# Designing a minibinder against a Bacteroidota rhomboid protease

The target is a rhomboid family intramembrane serine protease from Bacteroidota.

Target sequence: MPQISPGLKNLLIIMSLMGLAQIALPKIGFDTEQFCVYYPDSPNFKLWQLMTHIFCHGGIGHFLFNGIALYSFGAVVETRIGTTRFIQLFFISALGAILLHFSETAWITNNEFETIIPNIASGIEQKQYHPMLGASGAVYGVMVAFALLYPNESMIFLFIPYPIKAKYLVPVIVGLDVFLGIGNFSEDNIAHFAHIGGAVAGFLLILYWKQKL

Starting binder sequence: LSLRDLLSPDQYEELQDFAEILSEHLKLYLGEDDPDAQEQEEAKDRIHEAAEDGDSAAAIEATMEAVRVYLRAIERNPELAGAGMQAAFRSRR

Co-folded model of the target and the binder:
């Protein structure tokens, strides 16, 4: 069994501990939703949420698939760029994710004219009640880094029965998030603009490091 | 607080769905007769059995095994790494 790279190992341990907390702590009355991130104007916003939300997940399936994705790309990327740059990539991509998600939230709030609903202002109520969570924004940054560092490595997508080079598949995956996010097709709970923000941040960071890799 | 009663019915269903996706993916790519695909199916069956029994410890143990088998399959067939990103599309509130 190949060894888990040290940065990846620590991130997976933190995700697992938070995952256990999210299962166990509500049973004794502790609300773990406080670790997700609210829009900064929300009365529920706390500064630590900018870090803790990355390790929270909306369910066990959400956690397991993000863990598999991070493991699959993370070890190879960390080995290539080193532990320090891998940790920077992970958190800077998470930052890009939350910044673009917050920008989308602000855009929606400023551009929708809605009838006043009893006891709420439209966008403000939504910001307050619908926090964001999950590692997938950071995972998207790591995936984009993989595609830039190893563009000719083959990848398989579940609905495509043959391998596709990372340089083709990764842009399609990100493009699908752009389409779904802009197209307003979904009542899904997927933060498409967080994924886009993570992908963009990862892309820019690898380009910045490119002359040194 | 008991480790044997950690998981809710919804969480058991999530584990069952997770196990199905992993097993179906390995069968599709590696073939049903591949030893890794067979081990993945066995881990899936253990997750289903633990869920039917309401045994959280057995479900967690079988899930850890399902992950271990799948990651080994990725190490042997690196192309499989892309499957994890499809599940990430499903991953936001």
């Amino acid at each position: 069994m190949p060894q888990i790279s040290p940065g990846l190992k620590n991130l997976l341990i933190i995700m697992s501990l938070m995952g256990l907390a999210q299962i166990a702590l509500p049973k004794i009355g502790f609300d773990t939703e406080q670790f997700c991130v609210y829009y900064p104007d929300s009365p529920n916003f706390k500064l630590w949420q900018l870090m803790t939300h990355i390790f929270c997940h909306g369910g066990i399936g959400h956690f397991l698939f993000n863990g598999i994705a991070l493991y699959s790309f993370g070890a190879v990327v960390e080995t290539r760029i080193g532990t320090t740059r891998f940790i920077q990539l992970f958190f800077i991509s998470a930052l890009g994710a939350i910044l673009l998600h917050f920008s989308e939230t602000a855009w929606i709030t400023n551009n929708e004219f809605e009838t006043i609903i009893p006891n709420i202002a439209s966008g403000i109520e939504q910001k307050q009640y619908h926090p964001m969570l999950g590692a997938s924004g950071a995972v998207y940054g790591v995936m984009v880094a993989f595609a830039l560092l190893y563009p000719n490595e083959s990848m398989i997508f579940l609905f495509i029965p043959y391998p596709i080079k990372a340089k083709y598949l990764v842009p399609v995956i990100v493009g699908l998030d752009v389409f779904l996010g802009i197209g307003n097709f979904s009542e899904d709970n997927i933060a498409h603009f967080a994924h886009i923000g993570g992908a963009v941040a990862g892309f820019l960071l690898i380009l910045y490091w490119k002359q040194k890799l | 607080l008991s480790l044997r009663d950690l998981l809710s019915p919804d969480q058991y269903e999530e584990l069952q769905d997770f196990a199905e996706i992993l097993s179906e993916h390995l069968k599709l790519y590696l073939g049903e007769d591949d030893p890794d695909a067979q081990e993945q199916e066995e881990a899936k069956d253990r997750i289903h059995e633990a869920a039917e029994d309401g045994d959280s410890a057995a479900a967690i143990e079988a899930t850890m095994e399902a992950v271990r088998v799948y990651l080994r399959a990725i190490e042997r067939n690196p192309e499989l790494a892309g499957a994890g990103m499809q599940a990430a599309f499903r991953s936001r509130r």

Structures and outcomes alike are computed, not measured, with each variant judged by how its predicted interface scores.

## 1. F18→Y

F18→Y is far inferior to the starting design by the score and is discarded. In the binder's first helix, either ring packs against target L64, F65 and I68, but neighboring binder contacts with G61, L64 and I68 disappear. The added hydroxyl may be difficult to accommodate on this nonpolar patch.

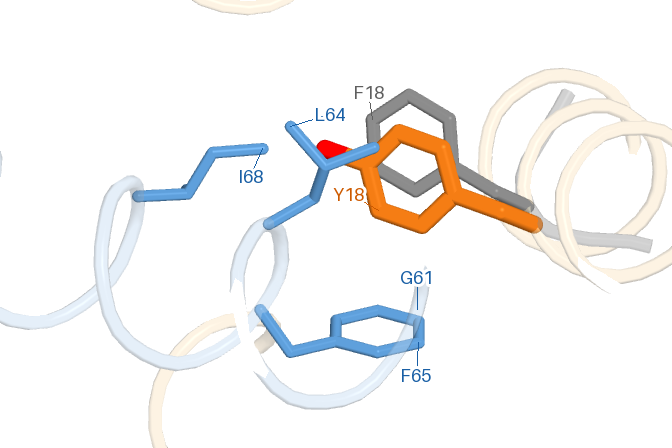
F18→Y beside target G61, L64, F65 and I68, with the old side chain gray, the new one orange and target residues blue. Only one of the repeated predictions is pictured each time, with dashes for its possible hydrogen bonds; the text follows the consensus of the predictions, so the two can differ.

## 2. H25→I

By the score, H25→I is superior, and it becomes the parent. Both side chains reach from the first helix to L158 in a target loop. Isoleucine is wholly nonpolar and plausibly suits that leucine better than a polar imidazole does, even though a few contacts elsewhere lapse.

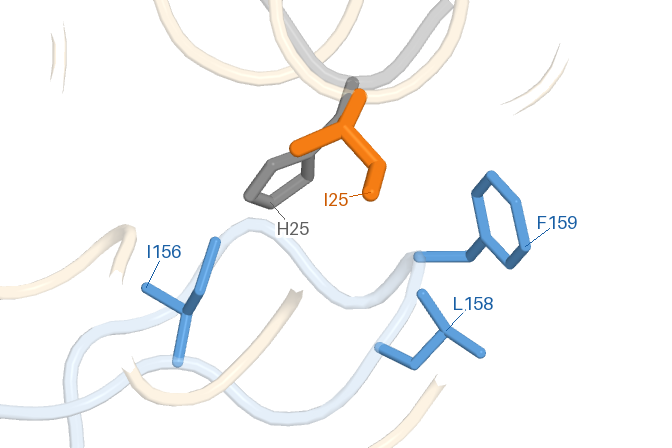
H25→I with target I156, L158 and F159.

## 3. Q86→M

Q86→M leaves the score essentially unchanged, so the parent stays. In the fourth helix, glutamine hydrogen-bonds to the backbone of target I156 and L158 and touches F157, L158 and I173. Methionine keeps only the packing against F157 and L158. A new backbone hydrogen bond between binder A83 and target L158 may compensate.

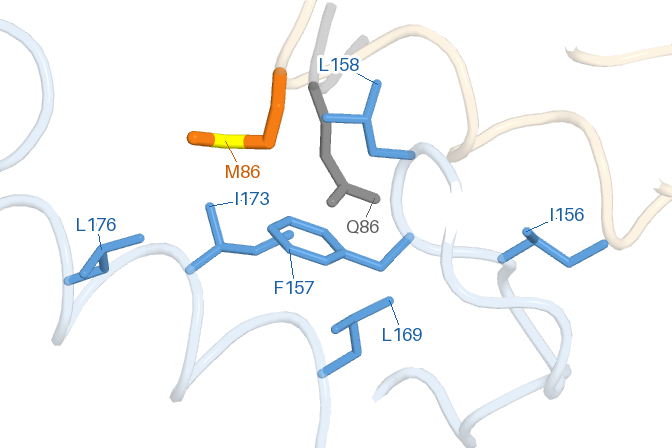
Q86→M with target I156, F157, L158 and I173.

## 4. F18→P + E75→Q

F18→P + E75→Q is markedly inferior by the score and is dropped. P18 touches target G61 and F65 but lacks the ring's reach to L64 and I68. In the third helix, Q75 gains contact with target M1 and a hydrogen bond to target Y71, where glutamate had no stable partner. Proline, which also disrupts helices, is the likelier cause, although the two effects are not separated.

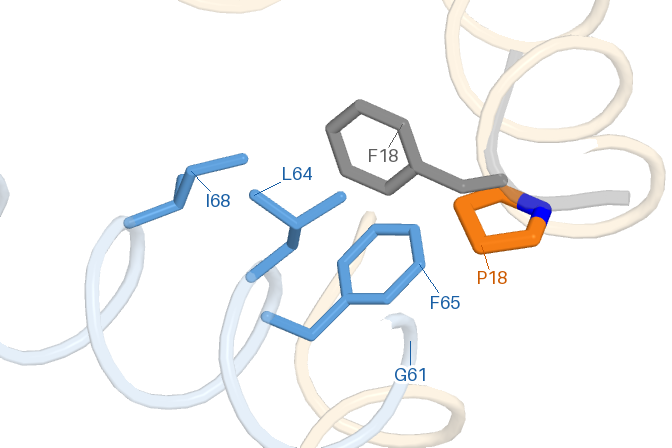
F18→P with target G61, L64, F65 and I68.

## 5. F18→Y + L80→Y + A81→V

The score rates F18→Y + L80→Y + A81→V far inferior, and the parent is retained. Y18 loses target I68 this time. In the binder loop before the fourth helix, Y80 makes firmer contact with target I156, while V81 trades F73 for S72 and F146. Binder E79 loses its backbone hydrogen bond to target I156. Since F18→Y was costly alone, the loop substitutions cannot be judged here.

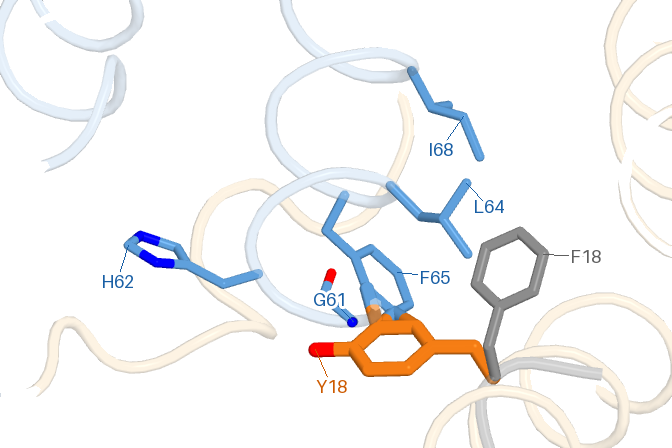
F18→Y with target L64, F65 and I68.

## 6. E79→M

E79→M is on a par with the parent and is not adopted. This loop residue keeps its packing against target S154 and I156, and methionine adds P163. The hydrogen bond to I156 joins two backbones, which probably helps it survive the change of side chain.

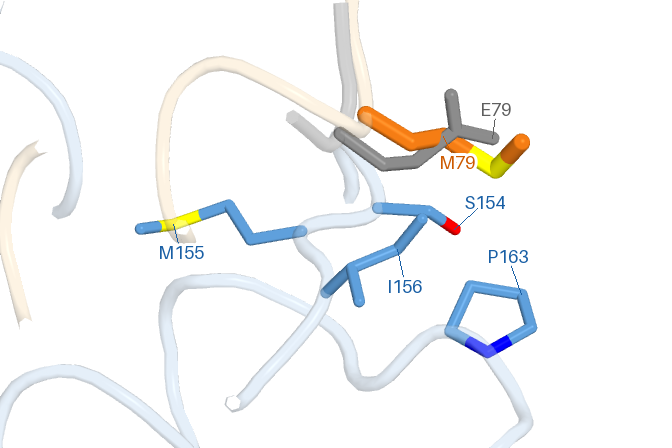
E79→M with target S154, M155, I156 and P163.

## 7. Q11→E

The score hardly moves with Q11→E, and the parent stands. Glutamine, in the first helix, rests against target I60. The similarly shaped glutamate preserves that contact and adds I23, without evident benefit.

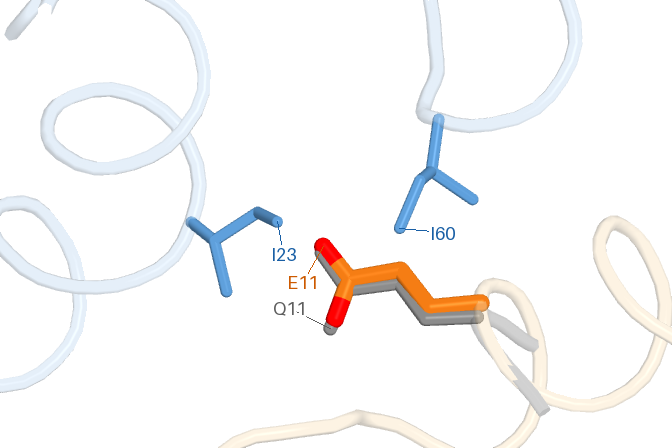
Q11→E with target I23 and I60.

## 8. L1→A + E24→R + E79→P

L1→A + E24→R + E79→P scores about level with the parent and is set aside. Shortening the binder's first residue removes its contact with target A24. R24 reaches target F159, where glutamate had no lasting contact, and binder I21 and I25 also meet F159 as I25 leaves L158. P79 exchanges side-chain packing on target I156 for M155 and P163 but keeps the backbone bond, for which proline can still offer its carbonyl. Gains and losses may cancel.

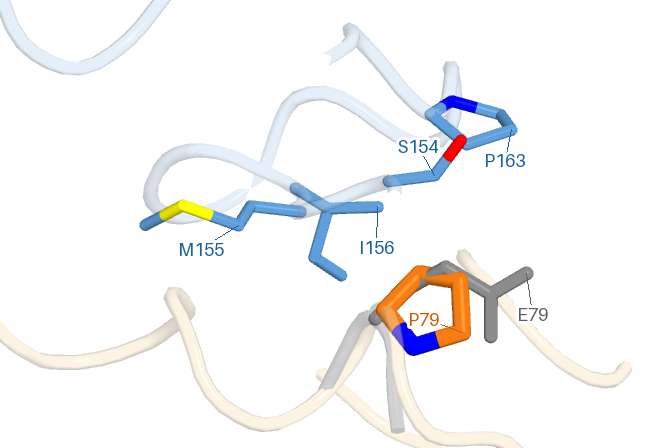
E79→P with target S154, M155, I156 and P163.

## 9. Q11→E + G84→A + S91→M

Q11→E + G84→A + S91→M is superior by the score, and all three are carried forward. E11 again adds target I23 to I60. In the fourth helix, G84 and S91 only graze target F65, whereas A84 meets I68 and M91 lies against G61, H62 and F65. Binder I21, E24 and I25 also pick up target F159.

Because Q11→E was neutral alone, the gain probably comes from the other two, though neither is isolated. Both add nonpolar surface, and alanine favors a helix more than glycine does.

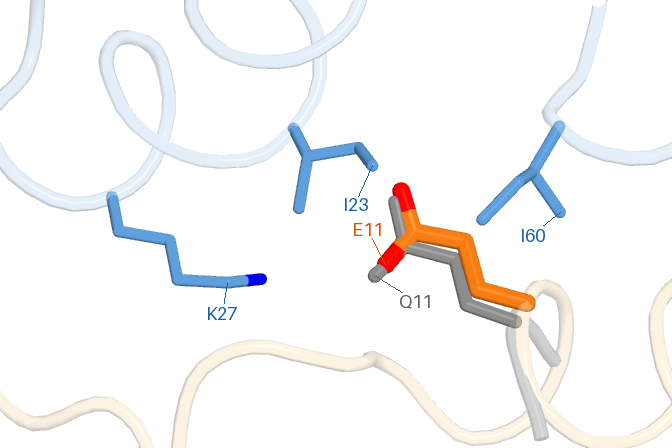
Q11→E with target I23, K27 and I60.

## 10. E79→M

On the new parent, E79→M is inferior by the score and is rejected. Both residues touch target S154, M155, I156 and P163 and make the same backbone bond. Elsewhere, binder I21, E24 and I25 lose target F159, while I25 regains L158 and Q86 hydrogen-bonds to that loop. These shifts do not clearly explain the decline, but a substitution that is neutral in one background can evidently be costly in another.

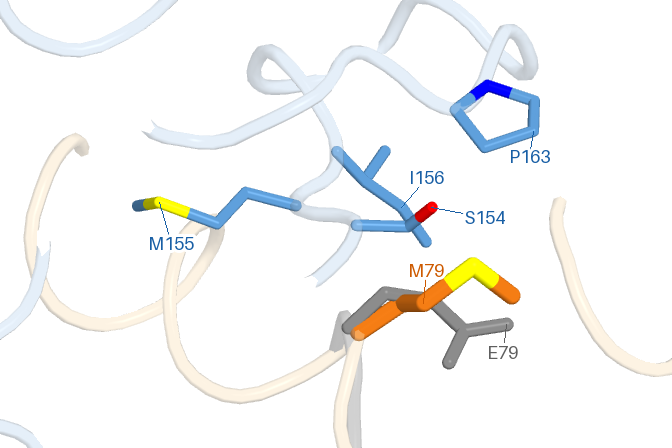
E79→M with target S154, M155, I156 and P163.

## 11. L15→R + I21→V + I74→V

L15→R + I21→V + I74→V proves greatly inferior by the score and is abandoned. In the parent, binder L15 contacts target I60, I21 contacts F65 and F159, and I74 brushes I68 and S72. The variant yields no reliable bound arrangement, so its contacts cannot be read. Introducing a charge beside a nonpolar surface and trimming two hydrophobic side chains could each contribute.

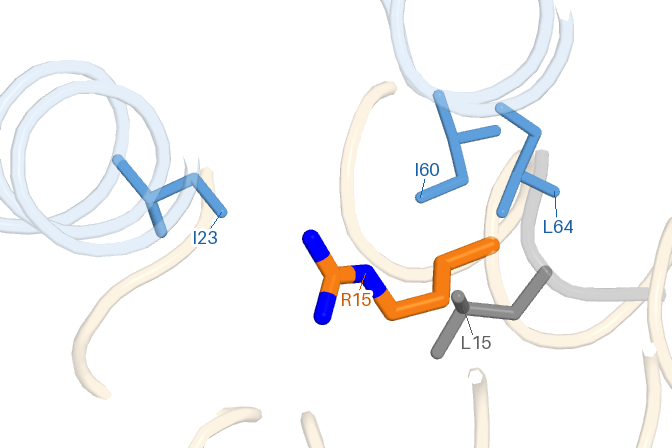
L15→R with target I23, I60 and L64.

## 12. L15→A

L15→A is comparable to the parent by the score and is not kept. Alanine no longer reaches target I60, and binder E14 and T63 lose nearby contacts. Leucine's packing thus seems dispensable, so its loss alone is unlikely to explain the preceding variant.

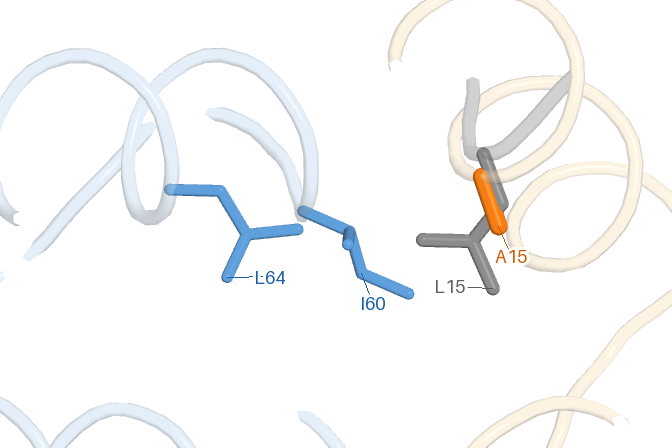
L15→A with target I60 and L64.

## 13. F18→I

F18→I is inferior by a wide margin in the score, leaving the parent in place. Isoleucine keeps target L64 and F65 and adds I60 and G61, but misses I68. Hydrophobicity alone appears insufficient: a short, branched side chain may not fill the space that the flat ring occupies.

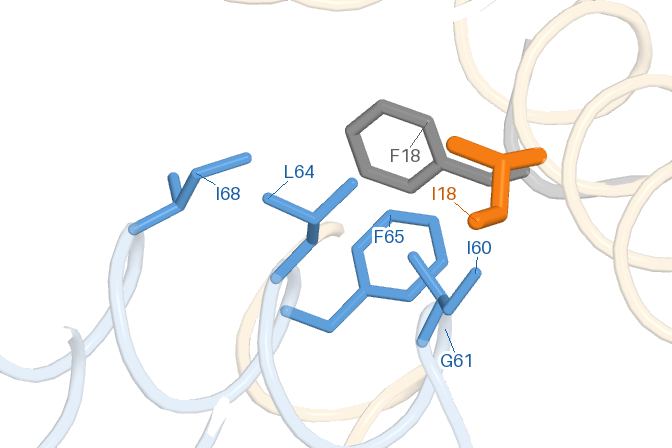
F18→I with target I60, G61, L64, F65 and I68.

## 14. L71→Y

By the score, L71→Y is far inferior, and it goes no further. Binder L71, in the third helix, touches target M1 and Y71. The replacement keeps target Y71 and swaps M1 for I68. So small a change in contacts does not explain the large penalty, though the bulkier, more polar ring may fit poorly.

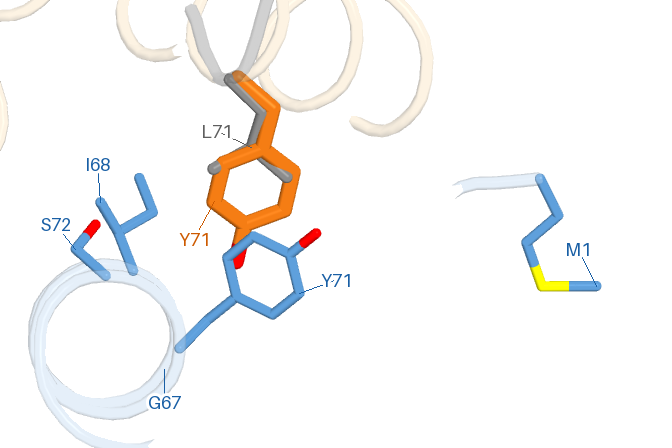
Binder L71→Y with target M1, I68 and Y71.

## 15. E24→F + A84→N

E24→F + A84→N comes out inferior by the score and is not retained. F24 touches target F159 as glutamate did, while binder I21, I25 and L28 lose it. N84 adds target F65 to alanine's contact with I68, placing a polar amide against two nonpolar residues. That mismatch could be costly, but either substitution may be responsible.

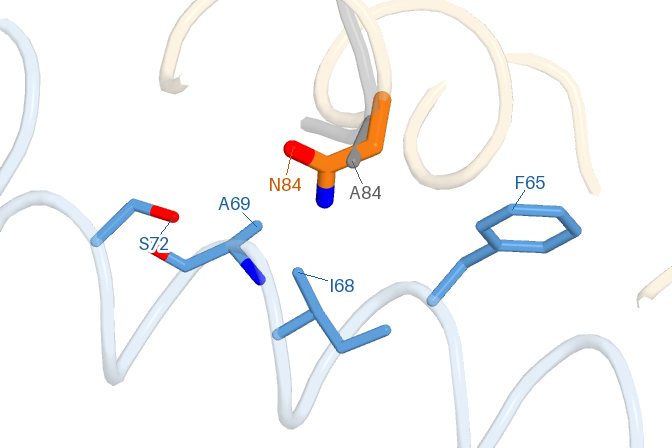
A84→N with target F65, I68, A69 and S72.

## 16. F18→D

F18→D is inferior to the parent by the score and is discarded. Aspartate keeps target F65 and hydrogen-bonds to the backbone of G61, but gives up L64 and I68, while binder E14 loses its own bond to G61. The lost packing plausibly accounts for the decline. Why the penalty is milder than with tyrosine or isoleucine is unclear from the contacts.

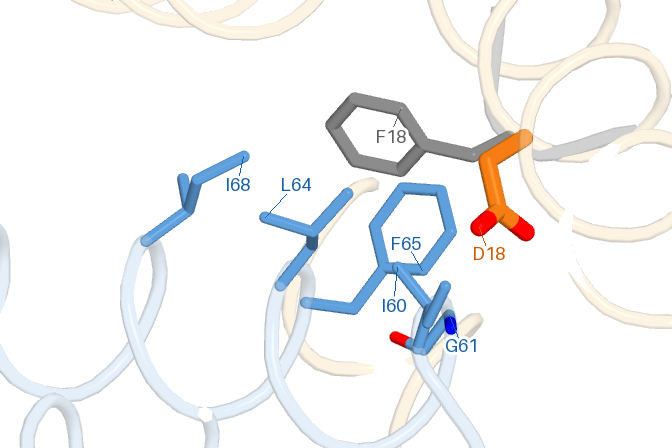
F18→D with target G61, L64, F65 and I68.

## 17. E79→W + F89→E

The score rates E79→W + F89→E superior, making it the new parent. W79 keeps target S154, I156, P163 and the backbone bond, losing M155. In the fourth helix, F89 touches target S136, V139, Y140, M143 and H195, whereas E89 touches I190 and H195. Binder Y29 gains hydrogen bonds to the backbone of target F157 and F159, and I25 returns from F159 to L158.

The broad indole may cover the target loop better, glutamate may suit the polar H195, and the new hydrogen bonds may help. Neither substitution can be credited separately.

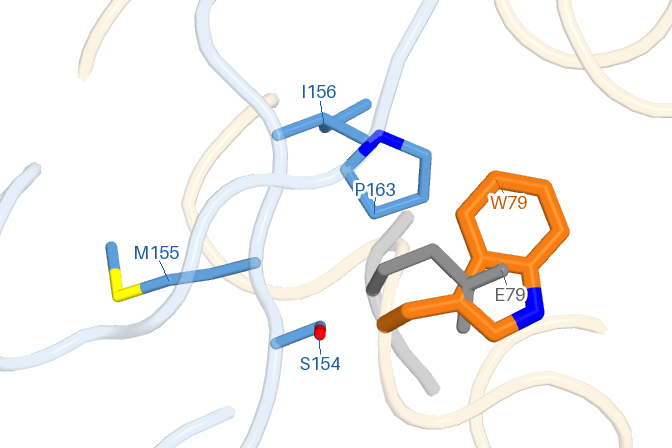
E79→W with target S154, M155, I156 and P163.

## What the target favors

The best design combines Q11→E + H25→I + E79→W + G84→A + F89→E + S91→M. It is far superior to the start by the score, and its interface is predicted with confidence.

Final binder sequence: LSLRDLLSPDEYEELQDFAEILSEILKLYLGEDDPDAQEQEEAKDRIHEAAEDGDSAAAIEATMEAVRVYLRAIERNPWLAGAAMQAAERMRR

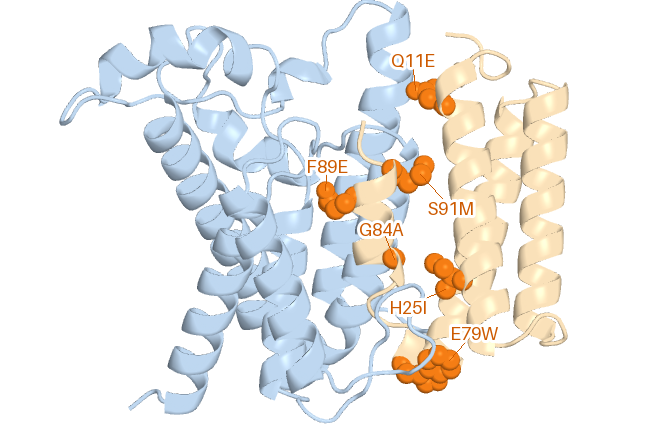
The final complex, with the target pale blue, the binder pale orange and side chains that differ from the start as orange spheres.

The predictions favor nonpolar packing along the target helix bearing L64, F65 and I68. Binder position 18 is the clearest requirement, since every variant replacing its phenylalanine is inferior. Leucine is preferred to tyrosine at 71. A small alanine at 84 and a longer methionine at 91 cover the same helix, though their support comes from a combined variant.

Along the target loop from S154 to P163, the predictions favor isoleucine at binder position 25, against L158. Binder Y29, W79, A81 and Q86 hydrogen-bond to this loop's backbone, although Q86 can give way to methionine. The side chain preferred at 79 seems to depend on context, and tryptophan is supported only together with glutamate at 89. Binder positions 11 and 15 appear more forgiving, accepting glutamate and alanine respectively.

The changes to avoid for predicted binding are replacing binder F18, placing tyrosine at 71 and, less certainly, putting polar or charged groups at 84 or 15, against the target's nonpolar surface.